User: The target is a PRC domain containing protein from Streptomyces: MTENPWTFGADCGHLPGTDLTGWDVEAADGHIGTVAEHSDEAGDVHLVVDAGAWIFGKLLVPAGAVARFDARRRTLCLSLTKEQVKDAPQFLPDRDLADRQYREDVAAYYRMALDSCP

The starting binder is a nanobody, numbered sequentially rather than by an antibody scheme: QVQLQESGGGLVQAGGSLRLSCAASAATSIVKNMGWYRQAPGKERAAAAAAARHVGGKAADSVKGRFTISRDNAKNTVYLQMNSLKPEDTAVYYCAAQIGSTTEDDYWGQGTQVTVSS

Folding the sequences together gives this model.
Amino acid sequence: MTENPWTFGADCGHLPGTDLTGWDVEAADGHIGTVAEHSDEAGDVHLVVDAGAWIFGKLLVPAGAVARFDARRRTLCLSLTKEQVKDAPQFLPDRDLADRQYREDVAAYYRMALDSCP
Amino acid sequence: QVQLQESGGGLVQAGGSLRLSCAASAATSIVKNMGWYRQAPGKERAAAAAAARHVGGKAADSVKGRFTISRDNAKNTVYLQMNSLKPEDTAVYYCAAQIGSTTEDDYWGQGTQVTVSS
């Protein structure tokens, strides 16, 4: 089960127990936003990222999409571009997290997008 | 210059139906998320529904079961089917689209009035 999107990857430098709220989130080509909330629950590890400059600026980012922790800068780094992150399924304000189909759609999208990275 | 062309608003009695449509014209980049916001008198503009390019659409919980969003990617067009309309659905409905990679590529329509009489 090497493709669980709801867990941090082994090599990302995850810091268990750290409150990630307020950390910056950066794509390969620049800043996306900040962590608004996150879950460390096993099988459901994710970030909700506030990219407030975008029209649909709330993002559900599965932990498996995080490539690296940069503790010195309090930054989570994604290997995806801003364009790829912006193309992810919309997170609505009514909180779609309980919707299993939505979570599966997000996981499938990020798996596909990570496979397309040069 | 990208334009969002909205249509389908109007006056309808409670329990009735309307279908809104919005076409993104002159887009030279992929149209990512498309959706609908609404703003009732005295309220903040709020997301009503969104459709991602890769998956089907999702309506907000407040209108779940009554509104259905659908999308024709070949025409860069999004539709909002509104059934069982209530007076509280009275609002200006704005089409929104994310095109390109940054915030300067996010677009709003000029809005269409939906009025539901009791």

Where does it sit?

Expert: It covers the target's hydrophobic loop residues W54, I55 and F56, the charged helical residues E83, K86 and D87, and an acid-rich stretch from P89 to Y109. These structures and binding effects are all model predictions, so experiments might show something different.

Each round modifies the reference, meaning the best design so far. Replaced positions are always the binder's, and the residues they touch are the target's.

User: Round 1 makes A to T at position 52, Q to D at position 98 and T to D at position 103. A52 touches P89, Q98 touches F56 and K86, and T103 touches A53 and W54. Does this favour binding or disfavour it?

Expert: It strongly disfavours predicted binding. No reliable pose emerges, so contacts cannot single out a replacement. The starting design remains the reference.

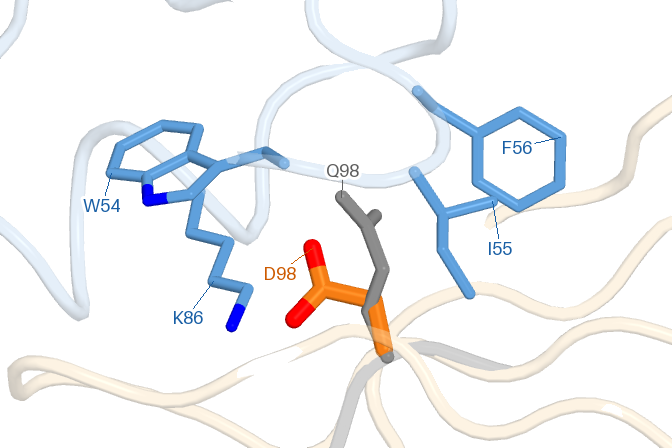
Q to D at position 98, overlaid on the reference pose, with the old side chain gray, the new one orange and target W54, I55, F56 and K86 blue. Throughout, dashed lines are the polar contacts of just the one model drawn; the text counts only contacts that most of the models share.

User: Round 2 makes N to I at position 33, G to A at position 35 and Q to N at position 98. All three originals touch F56, G35 only faintly. N33 also hydrogen-bonds to the K86 and A88 backbone, and Q98 meets K86. What is the impact on binding strength?

Expert: Predicted strength falls sharply, and the placement is uncertain. Isoleucine cannot make asparagine's side-chain hydrogen bonds, which may contribute.

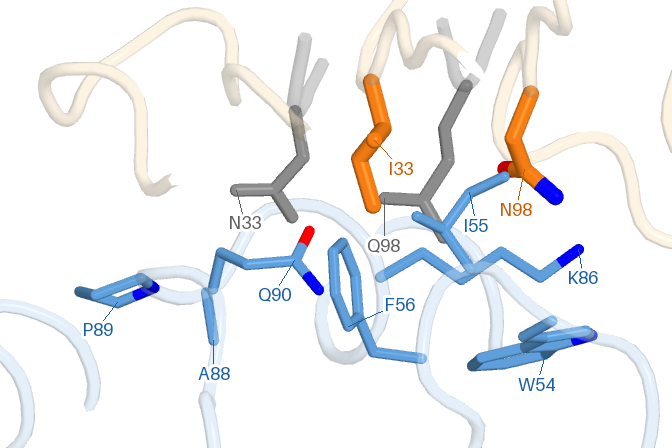
N to I at position 33 and Q to N at position 98, with target F56, K86 and A88.

User: Round 3 makes A to L at position 96 and S to Q at position 101. A96 rests against I55 and F56, and S101 against E83. Is this a stronger binder?

Expert: No, it is predicted to be much weaker, with no dependable pose. Leucine might crowd the hydrophobic loop, though its effect is not isolated.

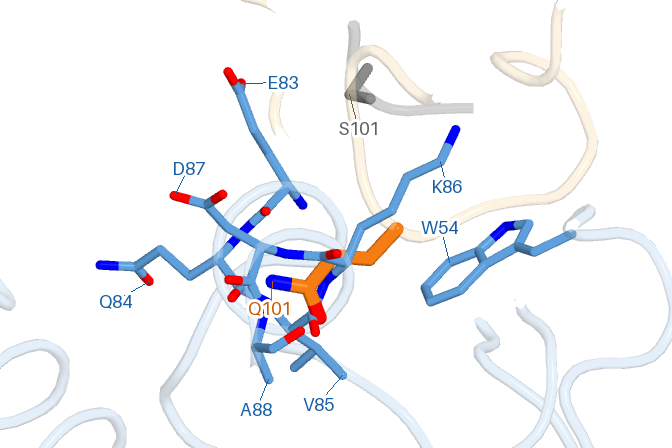
S to Q at position 101, overlaid on the reference pose, with target E83 and K86.

User: Round 4 makes K to E at position 58, G to L at position 100 and Y to I at position 107. K58 touches L92 and D96 and salt-bridges D99. G100 grazes K86, and Y107 grazes I55. Does this weaken or strengthen binding?

Expert: It greatly weakens modelled binding, leaving the pose unresolved. One possible cause is repulsion between glutamate and the target's aspartates.

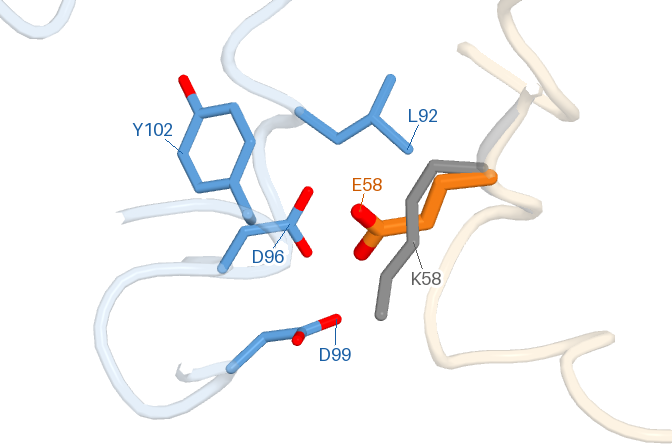
K to E at position 58, overlaid on the reference pose, with target L92, D96 and D99.

User: Round 5 makes K to V at position 32 and A to P at position 50. K32 salt-bridges E83 and touches K86 and D87, while A50 meets F56 and Q90. Is binding increased, decreased or unchanged?

Expert: Greatly decreased, by prediction. With no trustworthy pose, a lost salt bridge and backbone strain from proline are only guesses.

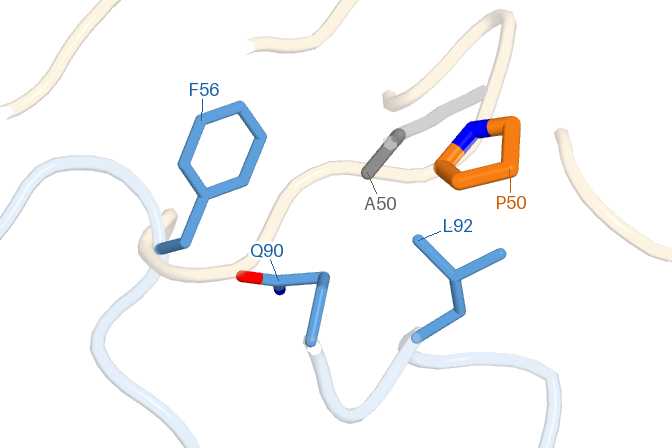
A to P at position 50, overlaid on the reference pose, with target F56 and Q90.

User: Round 6 makes T to S at position 102 and Y to H at position 107. The T102 backbone hydrogen-bonds to K86, and Y107 skims I55. Would you expect a looser hold?

Expert: No, the predicted hold is about the same, and the reference stays. Both contacts persist, and binder K58 adds a salt bridge to target D96. A backbone bond plausibly tolerates so modest a side-chain change.

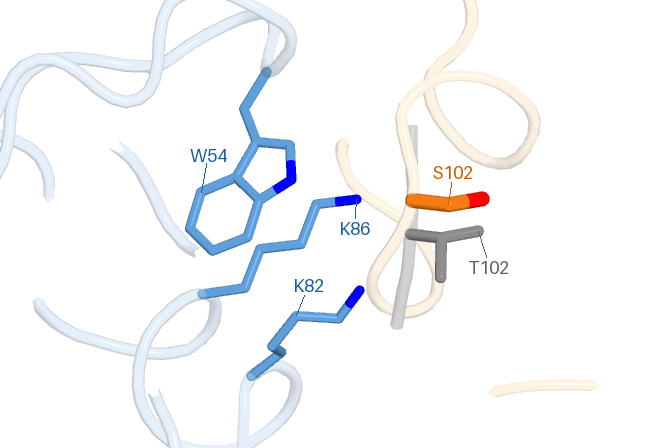
T to S at position 102, with target W54, K82 and K86.

User: Round 7 makes K to H at position 32, A to W at position 52 and K to Q at position 58. K32 pairs with E83, A52 touches P89, and K58 pairs with D99. Is binding favoured or disfavoured?

Expert: Strongly favoured in the prediction, and this becomes the reference. H32 hydrogen-bonds to D87, and W52 spans F56, P89 and Q90. Q58 touches F91, L92 and R95 and hydrogen-bonds to the L92 backbone. Broader aromatic packing and new hydrogen bonds may outweigh the lost salt bridges, but no replacement earns sole credit.

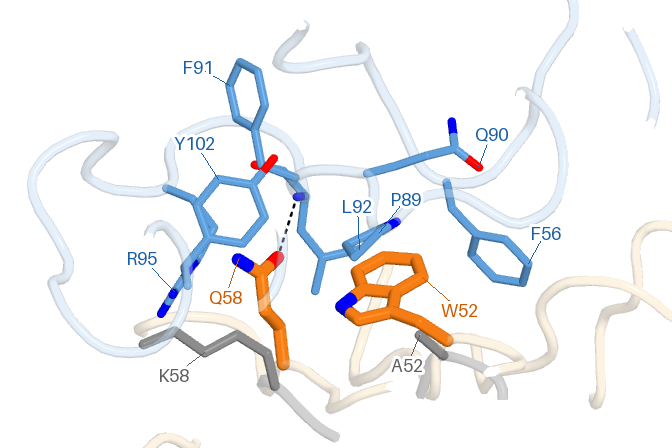
K to Q at position 58 and A to W at position 52, with target F56, P89, Q90 and L92.

User: Round 8 makes N to K at position 33 and G to M at position 35. N33 bonds to the K86 and A88 backbone and touches F56, which G35 just reaches. How does binding strength respond?

Expert: Computed strength drops steeply, and no convincing pose remains. The longer side chains may not fit beside target F56.

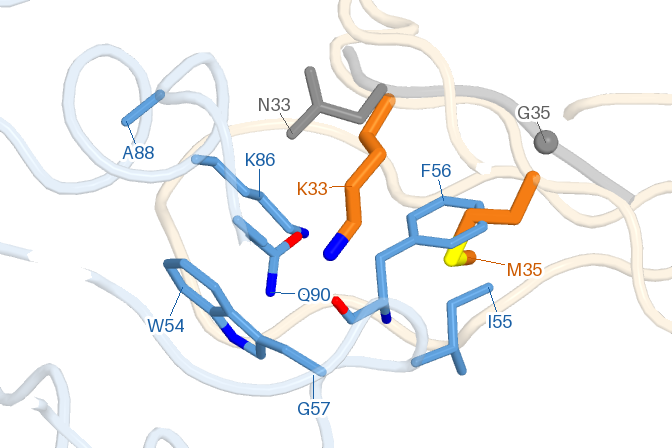
N to K at position 33 and G to M at position 35, overlaid on the reference pose, with target F56, K86 and A88.

User: Round 9 makes Q to Y at position 58 and S to R at position 101. Q58 bonds to the L92 backbone beside F91 and R95, and S101 touches E83. Is this variant stronger?

Expert: No, it is predicted to be weaker. Y58 bonds to the Q90 backbone instead and touches L92, R95 and Y102, while R101 meets E83 without a salt bridge. These contacts do not clearly explain the decline.

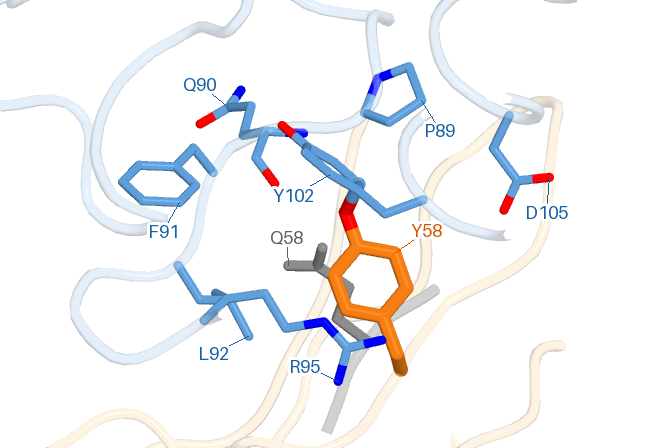
Q to Y at position 58, with target Q90, L92, R95 and Y102.

User: Round 10 makes I to V at position 30 and V to L at position 55. I30 grazes E83, and V55 lies against P89 and D105. Does binding weaken or strengthen?

Expert: It weakens in the model. V30 still grazes E83, but L55 leaves P89 and touches D105, A108 and Y109. Binder S101 also loses target E83. Valine may fit better against the proline.

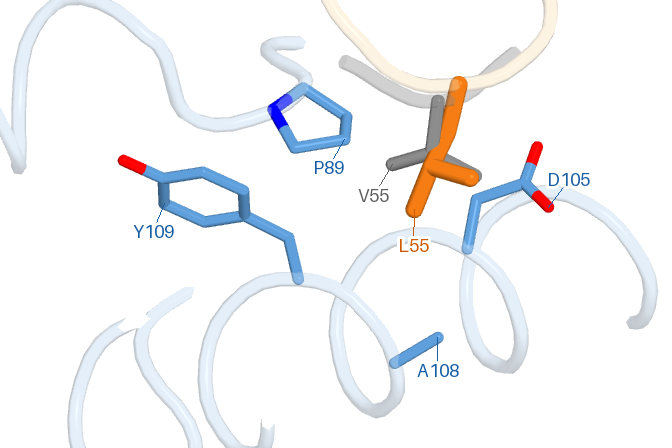
V to L at position 55, with target P89, D105, A108 and Y109.

User: Round 11 makes A to D at position 59 and S to G at position 101. A59 brushes L92 and R95, and S101 touches E83. How would you classify the effect?

Expert: Predicted binding is greatly decreased, with no settled pose. Added negative charge near an acidic target loop, or a floppier binder loop, could be responsible.

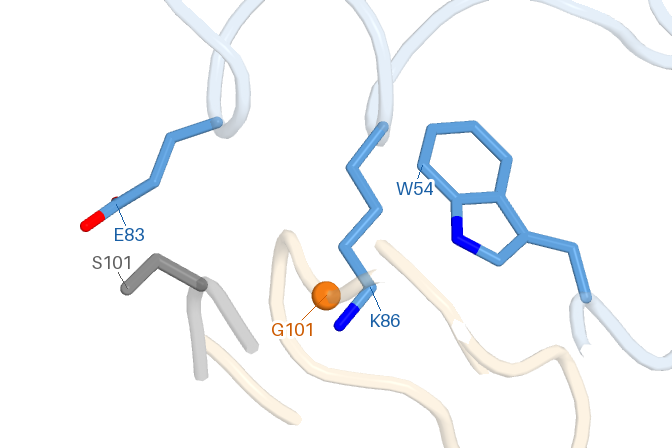
S to G at position 101, overlaid on the reference pose, with target W54, E83 and K86.

User: Round 12 makes R to Q at position 53 and T to R at position 102. R53 salt-bridges D87, and the T102 backbone bonds to K86. Would this loosen the hold?

Expert: Yes, the expected hold is far looser. The pose is unreliable, but glutamine cannot keep that salt bridge, which may matter.

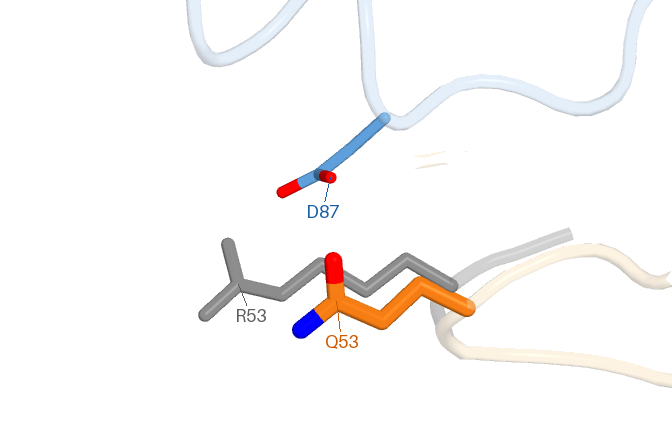
R to Q at position 53, with target D87.

User: Round 13 makes G to R at position 35, A to K at position 50 and T to S at position 103. A50 touches F56, G35 skims it, and T103 skims A53 and W54. Does this favour binding or disfavour it?

Expert: It heavily disfavours computed binding and gives no clear placement. Long, charged side chains probably suit the space around target F56 poorly.

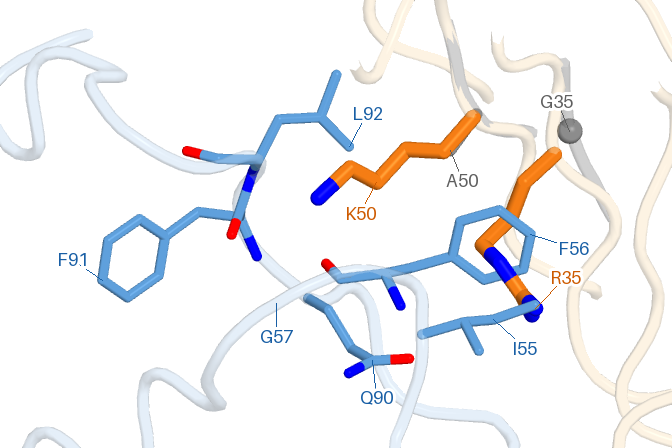
A to K at position 50 and G to R at position 35, overlaid on the reference pose, with target I55, F56 and Q90.

User: Round 14 makes Q to D at position 98 and D to T at position 106. Q98 touches F56 and K86 and hydrogen-bonds to Q90, while D106 touches I55. What happens to binding strength?

Expert: Predicted strength increases, making this the reference. D98 touches W54, I55 and K86 and bonds to Q90 and the I55 backbone. T106 keeps I55 and bonds to the A53 backbone, although binder Q58 loses its bond to L92. The pair may grip the hydrophobic loop's backbone better. D98 also appears in round 1, so its context evidently matters.

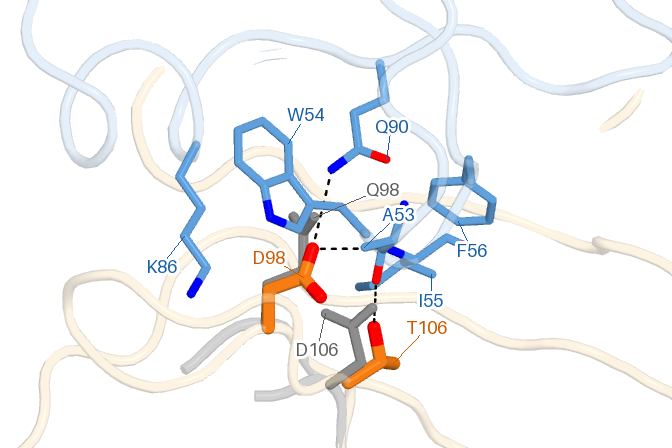
Q to D at position 98 and D to T at position 106, with target A53, W54, I55, K86 and Q90.

User: Round 15 makes W to S at position 52 and H to K at position 54. Binder W52 covers F56, P89, Q90 and L92, while H54 bonds to D87 and touches Y109 and M112. Is this a stronger binder?

Expert: No, it is modelled as far weaker. Both new residues contact only D87, with S52 bonding to its backbone. Binder R53 gains a salt bridge to E83, but N33 loses its bond to A88. Losing so much aromatic packing is the likely cost.

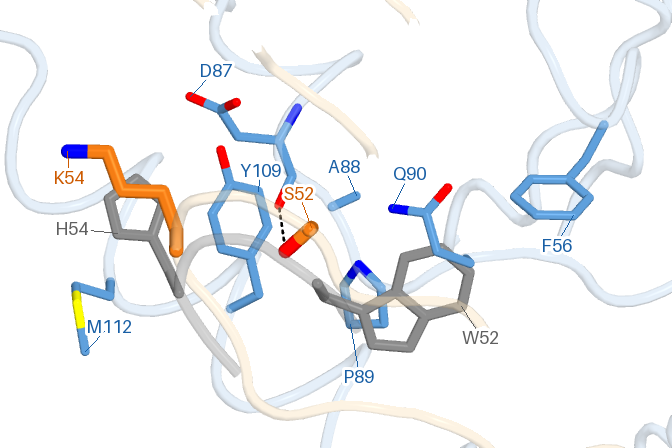
W to S at position 52 and H to K at position 54, with target F56, D87, P89 and Y109.

User: Round 16 makes G to Q at position 100, T to I at position 103 and E to F at position 104. The G100 backbone bonds to K86, T103 brushes W54 and K86, and E104 brushes A53. Does this weaken or strengthen binding?

Expert: It severely weakens predicted binding. The added bulk might reshape the binder's CDR3 loop, but there is no reliable pose to show it.

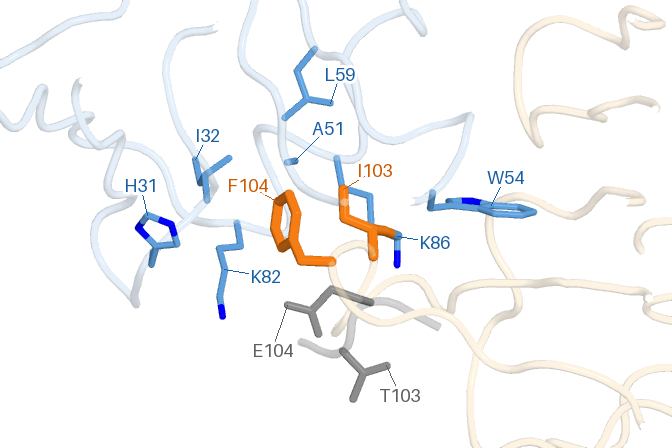
E to F at position 104 and T to I at position 103, with target W54, K82 and K86.

User: Round 17 makes G to R at position 56 and Y to S at position 107. G56 just reaches D105, and Y107 has no consistent contact. Is binding increased, decreased or unchanged?

Expert: Increased in the prediction, so this becomes the reference. R56 touches Q101 and salt-bridges D105, while S107 has no steady partner. Binder I99 gains a backbone bond to K86, though H54 loses M112 and V55 loses Y109. The new charge pair is a plausible reason, but it is not tested alone.

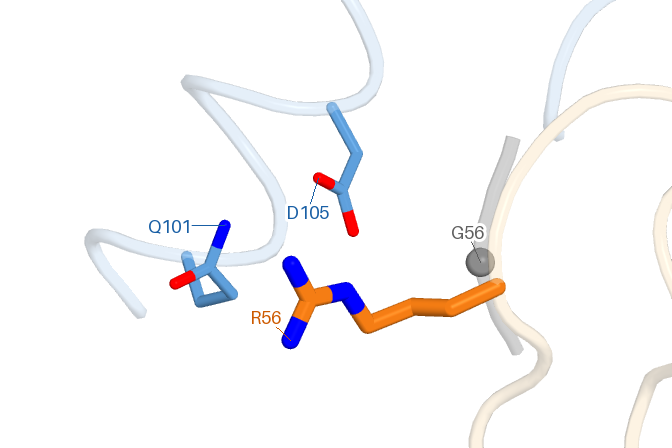
G to R at position 56, with target Q101 and D105.

User: Round 18 makes H to D at position 32 and I to M at position 99. H32 touches E83 and K86 and bonds to D87, and the I99 backbone bonds to K86. Would you expect the hold to loosen?

Expert: Yes, the computed hold loosens greatly. M99 keeps the backbone bond, but D32 loses histidine's hydrogen bond and sits near E83 and D87, suggesting charge repulsion.

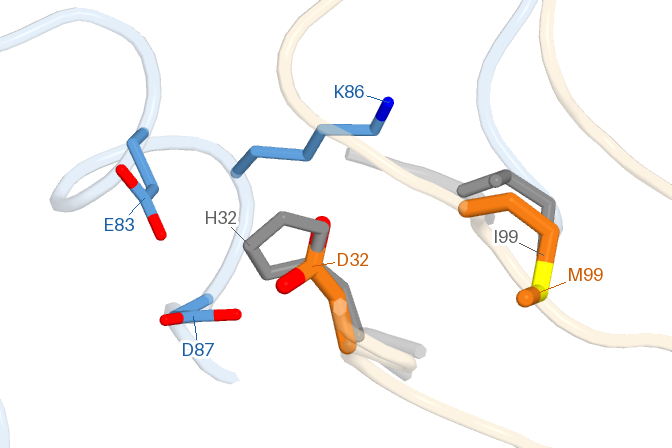
H to D at position 32 and I to M at position 99, with target E83, K86 and D87.

User: Which design is best overall?

Expert: The round 17 design, predicted to bind far better than the start. It carries H32, W52 and Q58 from round 7, D98 and T106 from round 14, and its own R56 and S107: QVQLQESGGGLVQAGGSLRLSCAASAATSIVHNMGWYRQAPGKERAAAAAAWRHVRGQAADSVKGRFTISRDNAKNTVYLQMNSLKPEDTAVYYCAADIGSTTEDTSWGQGTQVTVSS

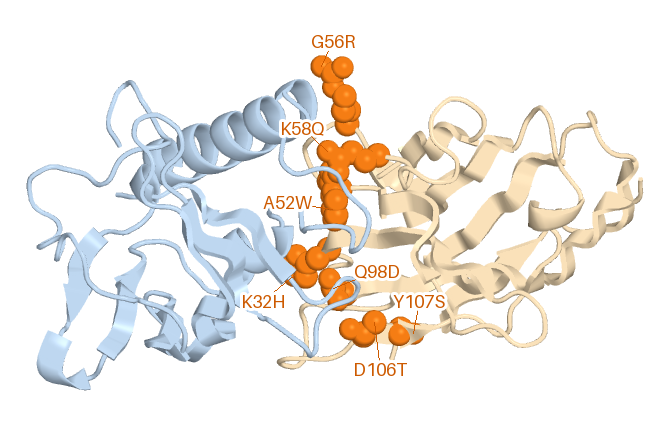
The final complex, with the target pale blue, the binder pale orange and side chains that differ from the start as orange spheres.

User: What does this target want from a binder?

Expert: The predictions favour hydrogen-bond donors and positive charge facing target D87 and D105, supplied by binder H32, R53, H54 and R56. They favour a large aromatic at binder position 52 across target F56, P89 and Q90, with compact valine at 55 and neutral glutamine at 58. Polar binder residues N33, Y37, D98 and T106 hold the target's backbone, while small G35, A50 and A96 seem to leave room for target I55 and F56.

They argue against acids at binder positions 32, 58 and 59, bulk at 35, 50 and 96, and giving up N33 or the rings at 52 and 54. Every round combines replacements, so each of these preferences is an inference.